The target was a bacterial KTSC domain-containing protein.

Target sequence: MIMQPVASSNLVSVGYDDSVNTLYIQFRNGTYKYYNVPNNVYRGLLNAPSKGRYHDAFIKNRYQYSRA

Starting nanobody, numbered sequentially rather than by an antibody scheme: QVQLVESGGGLVQAGGSLRLSCAASGRYFELYSVGWFRQAPGKEREIVGAIIGGSGRTYYADSVRGRVTISRDYAQNTVYLQMNSLKPEDTAVYYCAAGPGFDVRGRVRESEFDYWGQGTQVTVSS

The two are predicted to dock like this:
């Protein structure tokens, strides 16, 4: 699993582990793991014009998470 | 949560045109990708086309290529399916659906859409 840098005011990089459907998001204040995230949500995040708004809309309150 | 309502269906003669509307309520609808699907009697539901949230890029299935256009009115929270040169084979129930997105280079699948409307009937007579 490789973290990809992204252009965003709040997100630094993202990664995804297909084998366990786990999304990693590195924020400026730490990295979080999101569990049971479908691949299309990860690809949607990568392709979003505003990754912060996408995270807020589709990730933040939809998946269980922990600090990595 | 997002709620979707289709309208604009009806009876039309072959060669005619219809515009279907997918009116939405809910937070962040402008970020949702919206797909139009249809299901004819006795057949599996199939993609007609979709518009990606944020970017506005569109996808159209080969079966309707050149005959449909998807557009979006952000102020009205509505997505349209303009259908032209209608054929009897276009007779189906049409559904709009909203989800977090899909890769246009991949196959658009129903499982990628979280919210669905109840459908609107389109009947094309010969």
């Amino acid at each position: 699993m490789i973290m990809q840098p992204v252009a965003s005011s709040n997100l630094v990089s993202v990664g995804y582990d297909d084998s366990v459907n786990t999304l990693y998001i590195q924020f400026r204040n730490g990295t979080y793991k999101y569990y049971n995230v479908p691949n299309n949500v990860y690809r949607g995040l990568l392709n979003a014009p505003s990754k912060g708004r996408y995270h807020d809309a589709f990730i933040k309150n939809r998946y269980q998470y922990s600090r990595a | 949560q997002v709620q979707l309502v289709e309208s604009g269906g009806g009876l039309v003669q072959a060669g005619g045109s219809l515009r279907l509307s997918c009116a939405a309520s809910g937070r962040y609808f402008e970020l949702y990708s919206v797909g139009w699907f249809r299901q004819a009697p006795g057949k599996e539901r199939e993609i007609v086309g979709a518009i990606i949230g944020g970017s506005g890029r569109t996808y159209y299935a080969d079966s309707v290529r050149g005959r449909v256009t998807i557009s979006r009115d952000y102020a009205q929270n509505t997505v349209y399916l303009q259908m032209n040169s209608l054929k009897p084979e276009d007779t189906a129930v049409y559904y709009c659906a909203a989800g977090p997105g899909f890769d246009v280079r991949g196959r658009v699948r129903e499982s990628e859409f979280d919210y669905w409307g109840q459908g609107t009937q389109v009947t094309v007579s010969s």

All structures and binding effects described here were computed, and would need to be confirmed by experiment.

The first candidate combined E30D in CDR1 with E112Y in CDR3. The nanobody's Glu30 had formed a salt bridge with target Arg53, and its Glu112 had rested against target Asn40. The pair gave a predicted gain in binding, and this candidate became the incumbent. The shorter Asp30 kept the salt bridge, while Tyr112 still met Asn40, perhaps offering it a broader surface. Neither change could be credited separately.

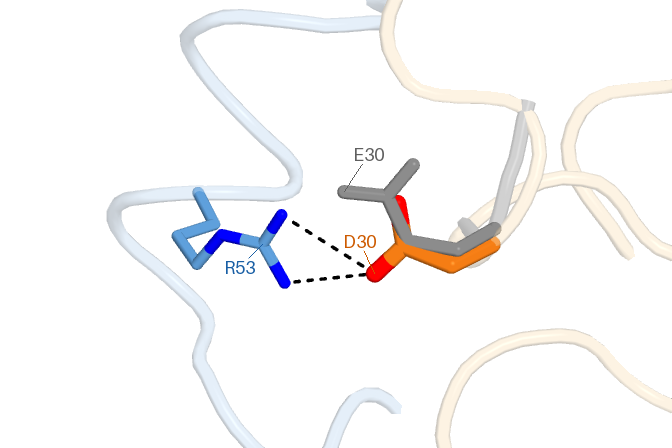
E30D beside target Arg53, with the old side chain in gray, the new one in orange and the target in blue. The close-ups each come from a single predicted structure, whose polar contacts are dashed; the text counts only contacts that most of the models share.

The next candidate carried I52Q in CDR2 and R105N in CDR3, replacing two residues that had no stable contact with the target in the incumbent. A large predicted loss followed, and the nanobody could no longer be placed reliably on the target. The old contacts offered no explanation, and both changes were set aside.

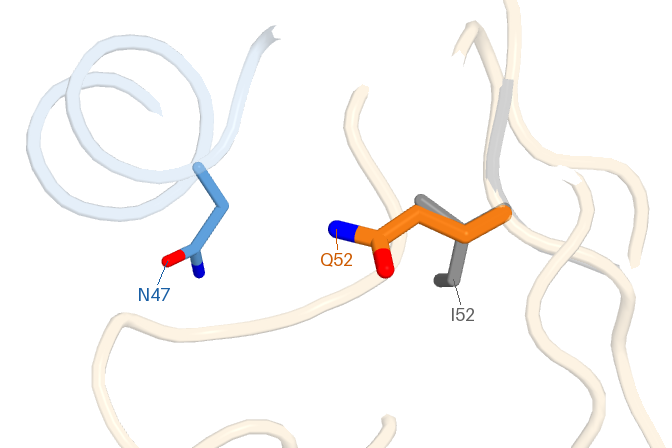
I52Q near target Asn47, with the candidate overlaid on the earlier design's pose.

Y28R and Y32M removed two aromatic rings from CDR1. Tyr28 had lain against target Asp56 and Ala57, hydrogen bonding to the aspartate, while Tyr32 had contacted target Phe58 and hydrogen bonded to Arg62. The changes were predicted to diminish binding sharply, leaving no dependable model of the complex. Flexible chains may have been poor substitutes for flat rings on this helical surface.

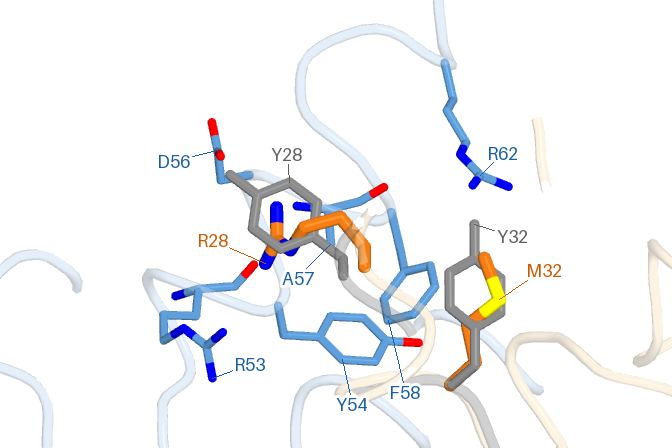
Y28R and Y32M overlaid on the earlier pose, near target Arg53, Asp56, Ala57, Phe58 and Arg62.

Y32W enlarged the ring that met target Phe58 and Arg62, and was paired with P100I in CDR3. Pro100 had sat against target Val41 and Phe58, with a backbone hydrogen bond to Tyr54. The result was a large predicted loss, with the binding geometry left uncertain. Although both replacements were hydrophobic, they may have crowded Phe58, and isoleucine lacks the ring by which proline restrains a loop.

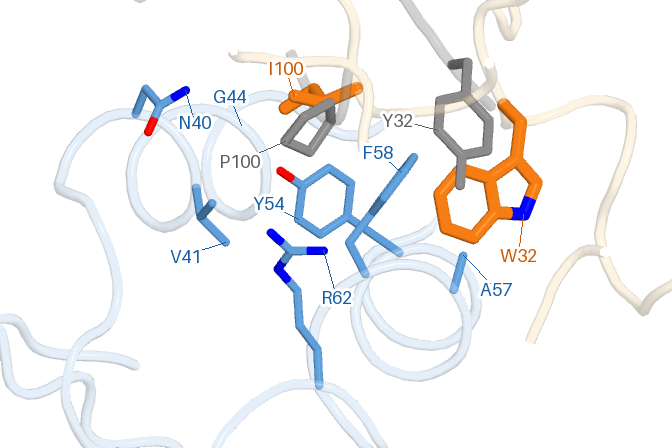
P100I and Y32W among target residues including Val41, Tyr54, Phe58 and Arg62.

Y28S and Y32D put small polar residues in place of the CDR1 tyrosines, which had covered target Asp56, Ala57 and Phe58 and reached Arg62. Predicted binding fell steeply, and no credible pose emerged. Serine and aspartate can form hydrogen bonds, but probably could not replace the reach and nonpolar surface of the rings.

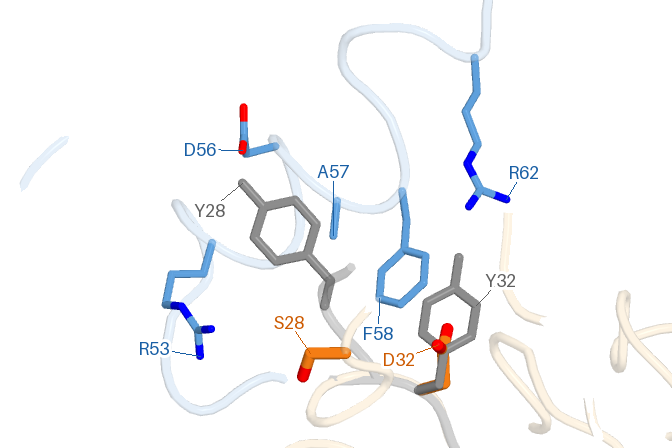
Y32D and Y28S overlaid on the earlier pose, near target Asp56, Ala57, Phe58 and Arg62.

I52Q and R105N returned, now with D103M in CDR3. In the incumbent, Ile52 and Arg105 made no lasting contact, and Asp103, salt-bridged to target Arg43 in the starting design, only grazed Arg43 and Asn47. This combination was predicted to boost binding and became the incumbent. Gln52 settled against target Asn47, Met103 and Asn105 brushed Arg43, and the nanobody's Val104 gained contact with target Asn39 and Asn40, although Tyr32 lost its hydrogen bond to Arg62. Only D103M separated this candidate from the second, so methionine made the difference in that background, possibly by letting CDR3 settle differently, since it touched so little itself.

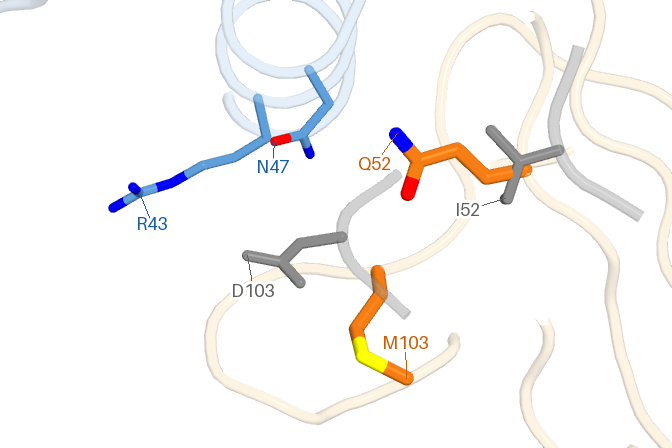
I52Q and D103M beside target Arg43 and Asn47.

Y28L was then combined with P100I. Tyr28 had leaned on target Asp56 and Ala57, and Pro100 still met Val41 and Phe58, its backbone bonded to Tyr54. The candidate suffered a large predicted loss and could not be positioned with confidence. Both candidates containing P100I had now fared this way, suggesting that proline's shape mattered, though a second change accompanied it each time.

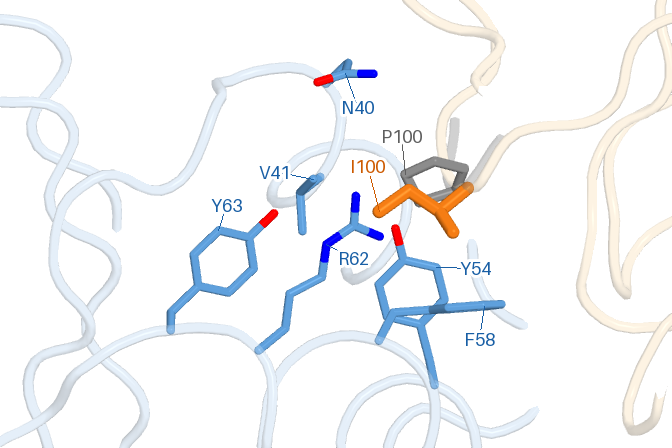
P100I among target residues including Val41, Tyr54 and Phe58.

Another candidate joined R27K in CDR1 to G53S and R57M in CDR2. The nanobody's Arg27 had no regular target partner, its Gly53 lightly touched target Pro49, and its Arg57 just reached target Asn47. Together they were predicted to diminish binding, and the incumbent stayed. Lys27 and Met57 made no persistent contact, Ser53 only skimmed Asn47 and Pro49, and Tyr28 drew away from target Asp56. The changes appeared to surrender small contacts without adding a firm one.

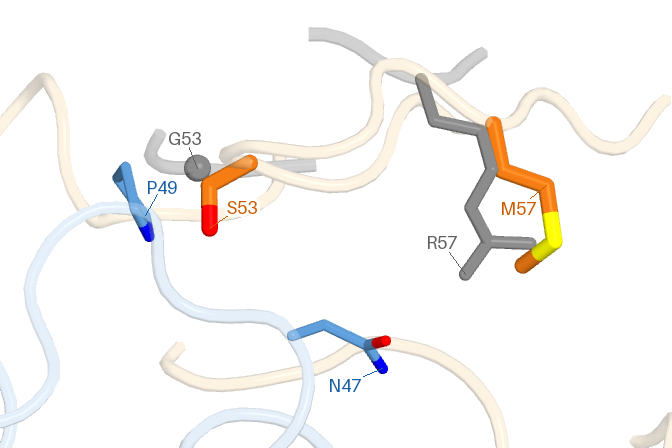
G53S and R57M near target Asn47 and Pro49.

Q52W and G53P altered adjacent CDR2 positions, where Gln52 had rested on target Asn47 and Gly53 had scarcely met target Pro49. They produced a large predicted gain, making this candidate the incumbent. Trp52 spanned target Arg43 and Asn47, and Pro53 fitted against Pro49. The nanobody's Leu31 also reached Pro49 and its Arg57 hydrogen bonded to Asn47, while Tyr28 lost touch with Asp56. The broad indole probably suited the flat polar groups of arginine and asparagine, and proline may have stiffened CDR2 while supplying nonpolar surface. Their separate contributions remained unknown.

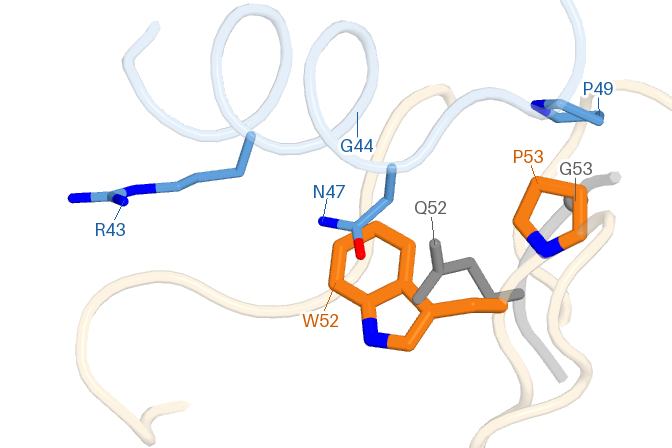
Q52W and G53P beside target Arg43, Gly44, Asn47 and Pro49.

L31F in CDR1 was tested with W52V. Leu31 had nestled among target Pro49, Arg53 and Phe58, and Trp52 had covered Arg43 and Asn47. These changes were predicted to diminish binding greatly, and no trustworthy arrangement of the complex was found. Valine was probably too small to replace the indole, and phenylalanine may have overfilled the leucine's niche.

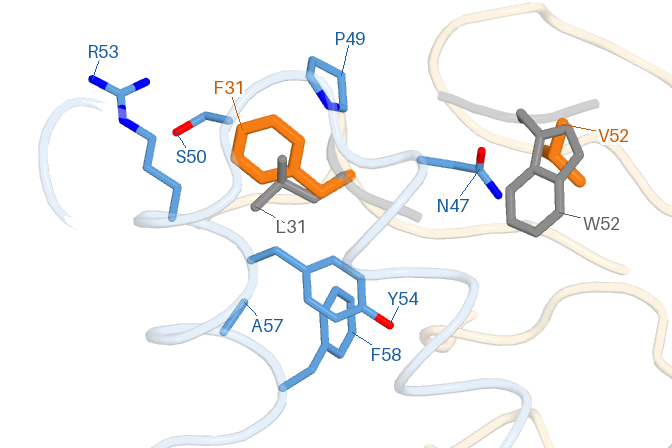
L31F and W52V near target residues including Asn47, Pro49, Arg53 and Phe58.

N105K, Y112Q and D114W all fell in CDR3. Asn105 had grazed target Arg43, Tyr112 had lain on Asn40, and Asp114 had no steady partner in the incumbent. The outcome was a predicted loss. Lys105 made no lasting contact, Gln112 stayed on Asn40, and Trp114 reached target Phe58 and Arg62. Trp52 added contact with target Gly44, and Met103 took over from Val104 at Asn39 and Asn40. The added contacts evidently did not compensate, perhaps because CDR3 had shifted or the ring at 112 was gone.

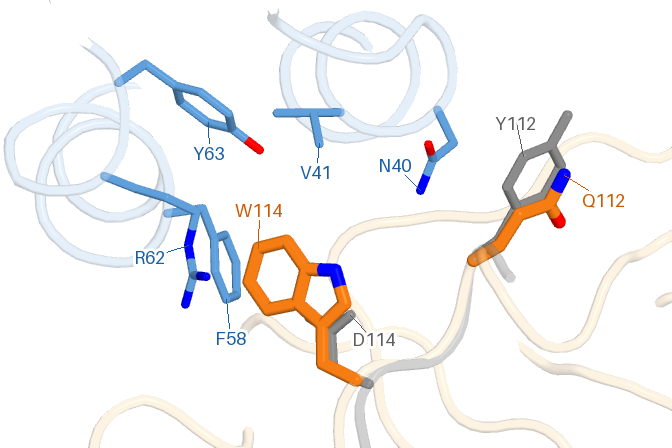
D114W and Y112Q near target residues including Asn40, Phe58 and Arg62.

D30G and Y32H revisited CDR1, where Asp30 paired with target Arg53 and Tyr32 rested on Phe58. A predicted loss again left the incumbent in place. His32 maintained contact with Phe58, but Gly30 no longer engaged the target. Removal of the salt bridge was a plausible cause, though the smaller, more polar ring at 32 could have contributed.

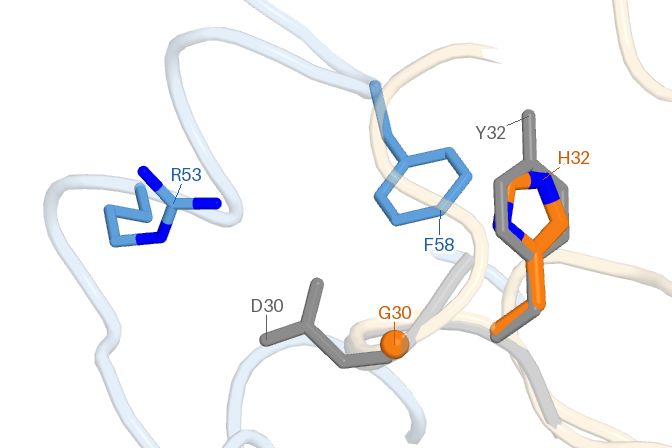
Y32H and D30G beside target Phe58 and Arg53.

Y28V, P53L and D114G touched all three loops. The nanobody's Tyr28 had contacted target Ala57 and its Pro53 had met target Pro49, while Asp114 remained unengaged. The set was predicted to diminish binding severely, with no reliable pose to examine. Losing the tyrosine's reach or the proline's rigidity could have been responsible, and glycine may have loosened CDR3.

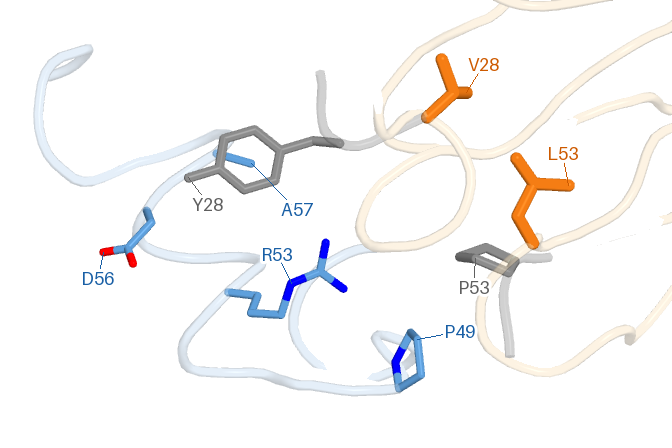
Y28V and P53L overlaid on the earlier pose, near target Pro49, Arg53, Asp56 and Ala57.

W52Y exchanged the ring lying on target Arg43 and Asn47, while Y112E restored the original glutamate opposite Asn40. The candidate showed a large predicted loss. Tyr52 nevertheless contacted Arg43, Gly44 and Asn47, Glu112 stayed on Asn40, and the nanobody's Ser55 gained packing and hydrogen bonds with Asn47. However, its Arg57 lost the bond to Asn47, and Val104 left target Asn39 and Asn40. The contacts alone hardly explained so steep a fall, although both positions had given up aromatic surface.

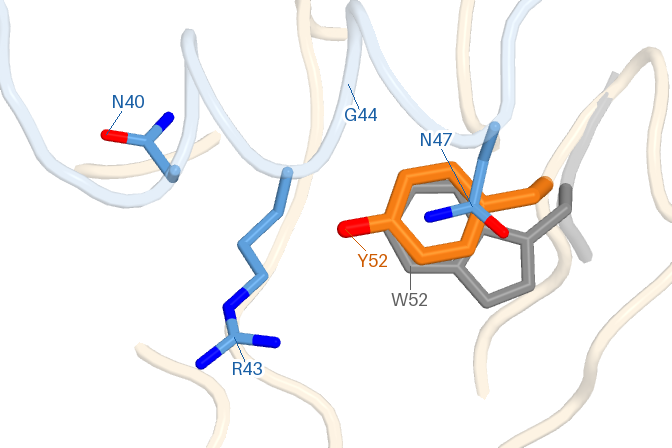
W52Y near target Asn40, Arg43, Gly44 and Asn47.

Y32R and Y112D placed charges where tyrosines had rested on target Phe58 and Asn40, respectively. Here the predicted loss was large. Arg32 kept contact with Phe58, Asp112 hydrogen bonded to Asn40, and the nanobody's Phe102 reached target Arg43. Yet Trp52 came away from Arg43 and Asn47, and Arg57 lost its bond to Asn47. The two tyrosines may therefore have helped hold the nanobody at an angle that seated CDR2.

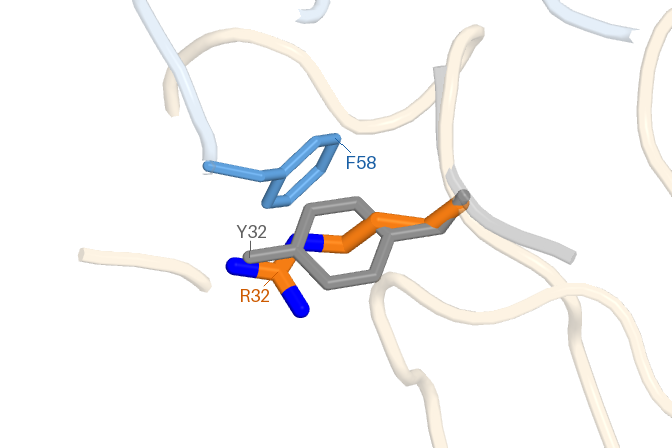
Y32R beside target Phe58.

W52N was combined with G101H and V104Y in CDR3. Trp52 had covered target Arg43 and Asn47, the Gly101 backbone had hydrogen bonded to Asn40, and Val104 had lain against Asn39 and Asn40. The changes were predicted to diminish binding markedly. His101 kept the backbone bond and contacted Asn40, Arg43 and Gly44, while Tyr104 touched Asn39 and hydrogen bonded to target Asp18. Asn52, however, lost hold of the target, Leu31 and Pro53 left Pro49, and Arg57 released Asn47. New CDR3 contacts apparently could not make up for the disengagement of CDR2.

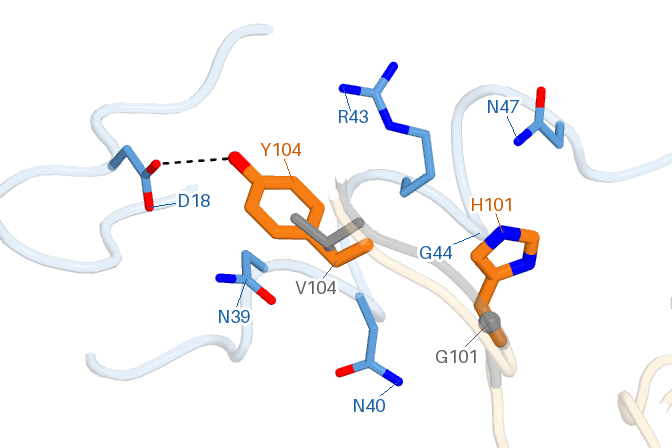
V104Y and G101H near target Asp18, Asn39, Asn40, Arg43, Gly44 and Asn47.

The best design was thus the ninth candidate, which differed from the start by E30D, I52W, G53P, D103M, R105N and E112Y. It had a confidently modelled interface and a large predicted gain in binding over the starting nanobody.

Its sequence was: QVQLVESGGGLVQAGGSLRLSCAASGRYFDLYSVGWFRQAPGKEREIVGAIWPGSGRTYYADSVRGRVTISRDYAQNTVYLQMNSLKPEDTAVYYCAAGPGFMVNGRVRESYFDYWGQGTQVTVSS

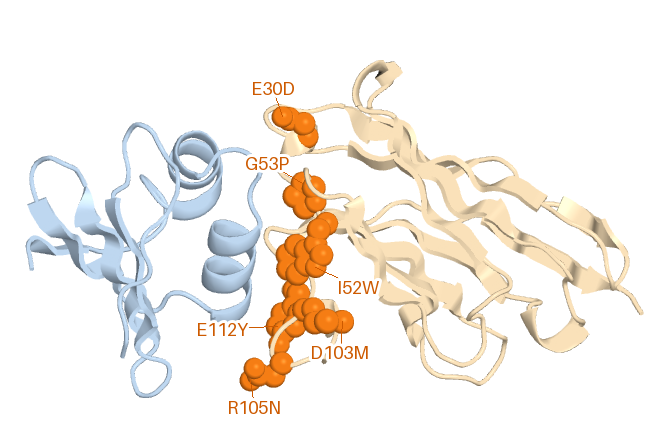
The whole final complex, with the target in pale blue, the nanobody in pale orange and the side chains that differ from the start as orange spheres.

Overall, the predictions favored rings and compact nonpolar side chains laid across the target's helices and the Pro49 loop. In CDR2, they favored tryptophan at 52 over target Arg43 and Asn47, proline at 53 against Pro49, and arginine at 57 as a hydrogen-bonding partner for Asn47. In CDR1, the preferred pattern was tyrosine at 28 on target Ala57, an acidic residue at 30 for target Arg53, and leucine at 31 with tyrosine at 32 around Phe58. In CDR3, it was proline at 100 on target Val41 and Phe58, backbone hydrogen bonds from positions 100 and 101 to Tyr54 and Asn40, and valine at 104 and tyrosine at 112 around Asn40, with methionine preferred to aspartate at 103.

Because changes were always tested in groups, most of these preferences described combinations rather than single residues. The predictions argued against shrinking Trp52, replacing Pro100 or the tyrosines at 28, 32 and 112, removing the charge at 30, and adding new contacts at the cost of the hold on target Arg43, Asn47 and Pro49.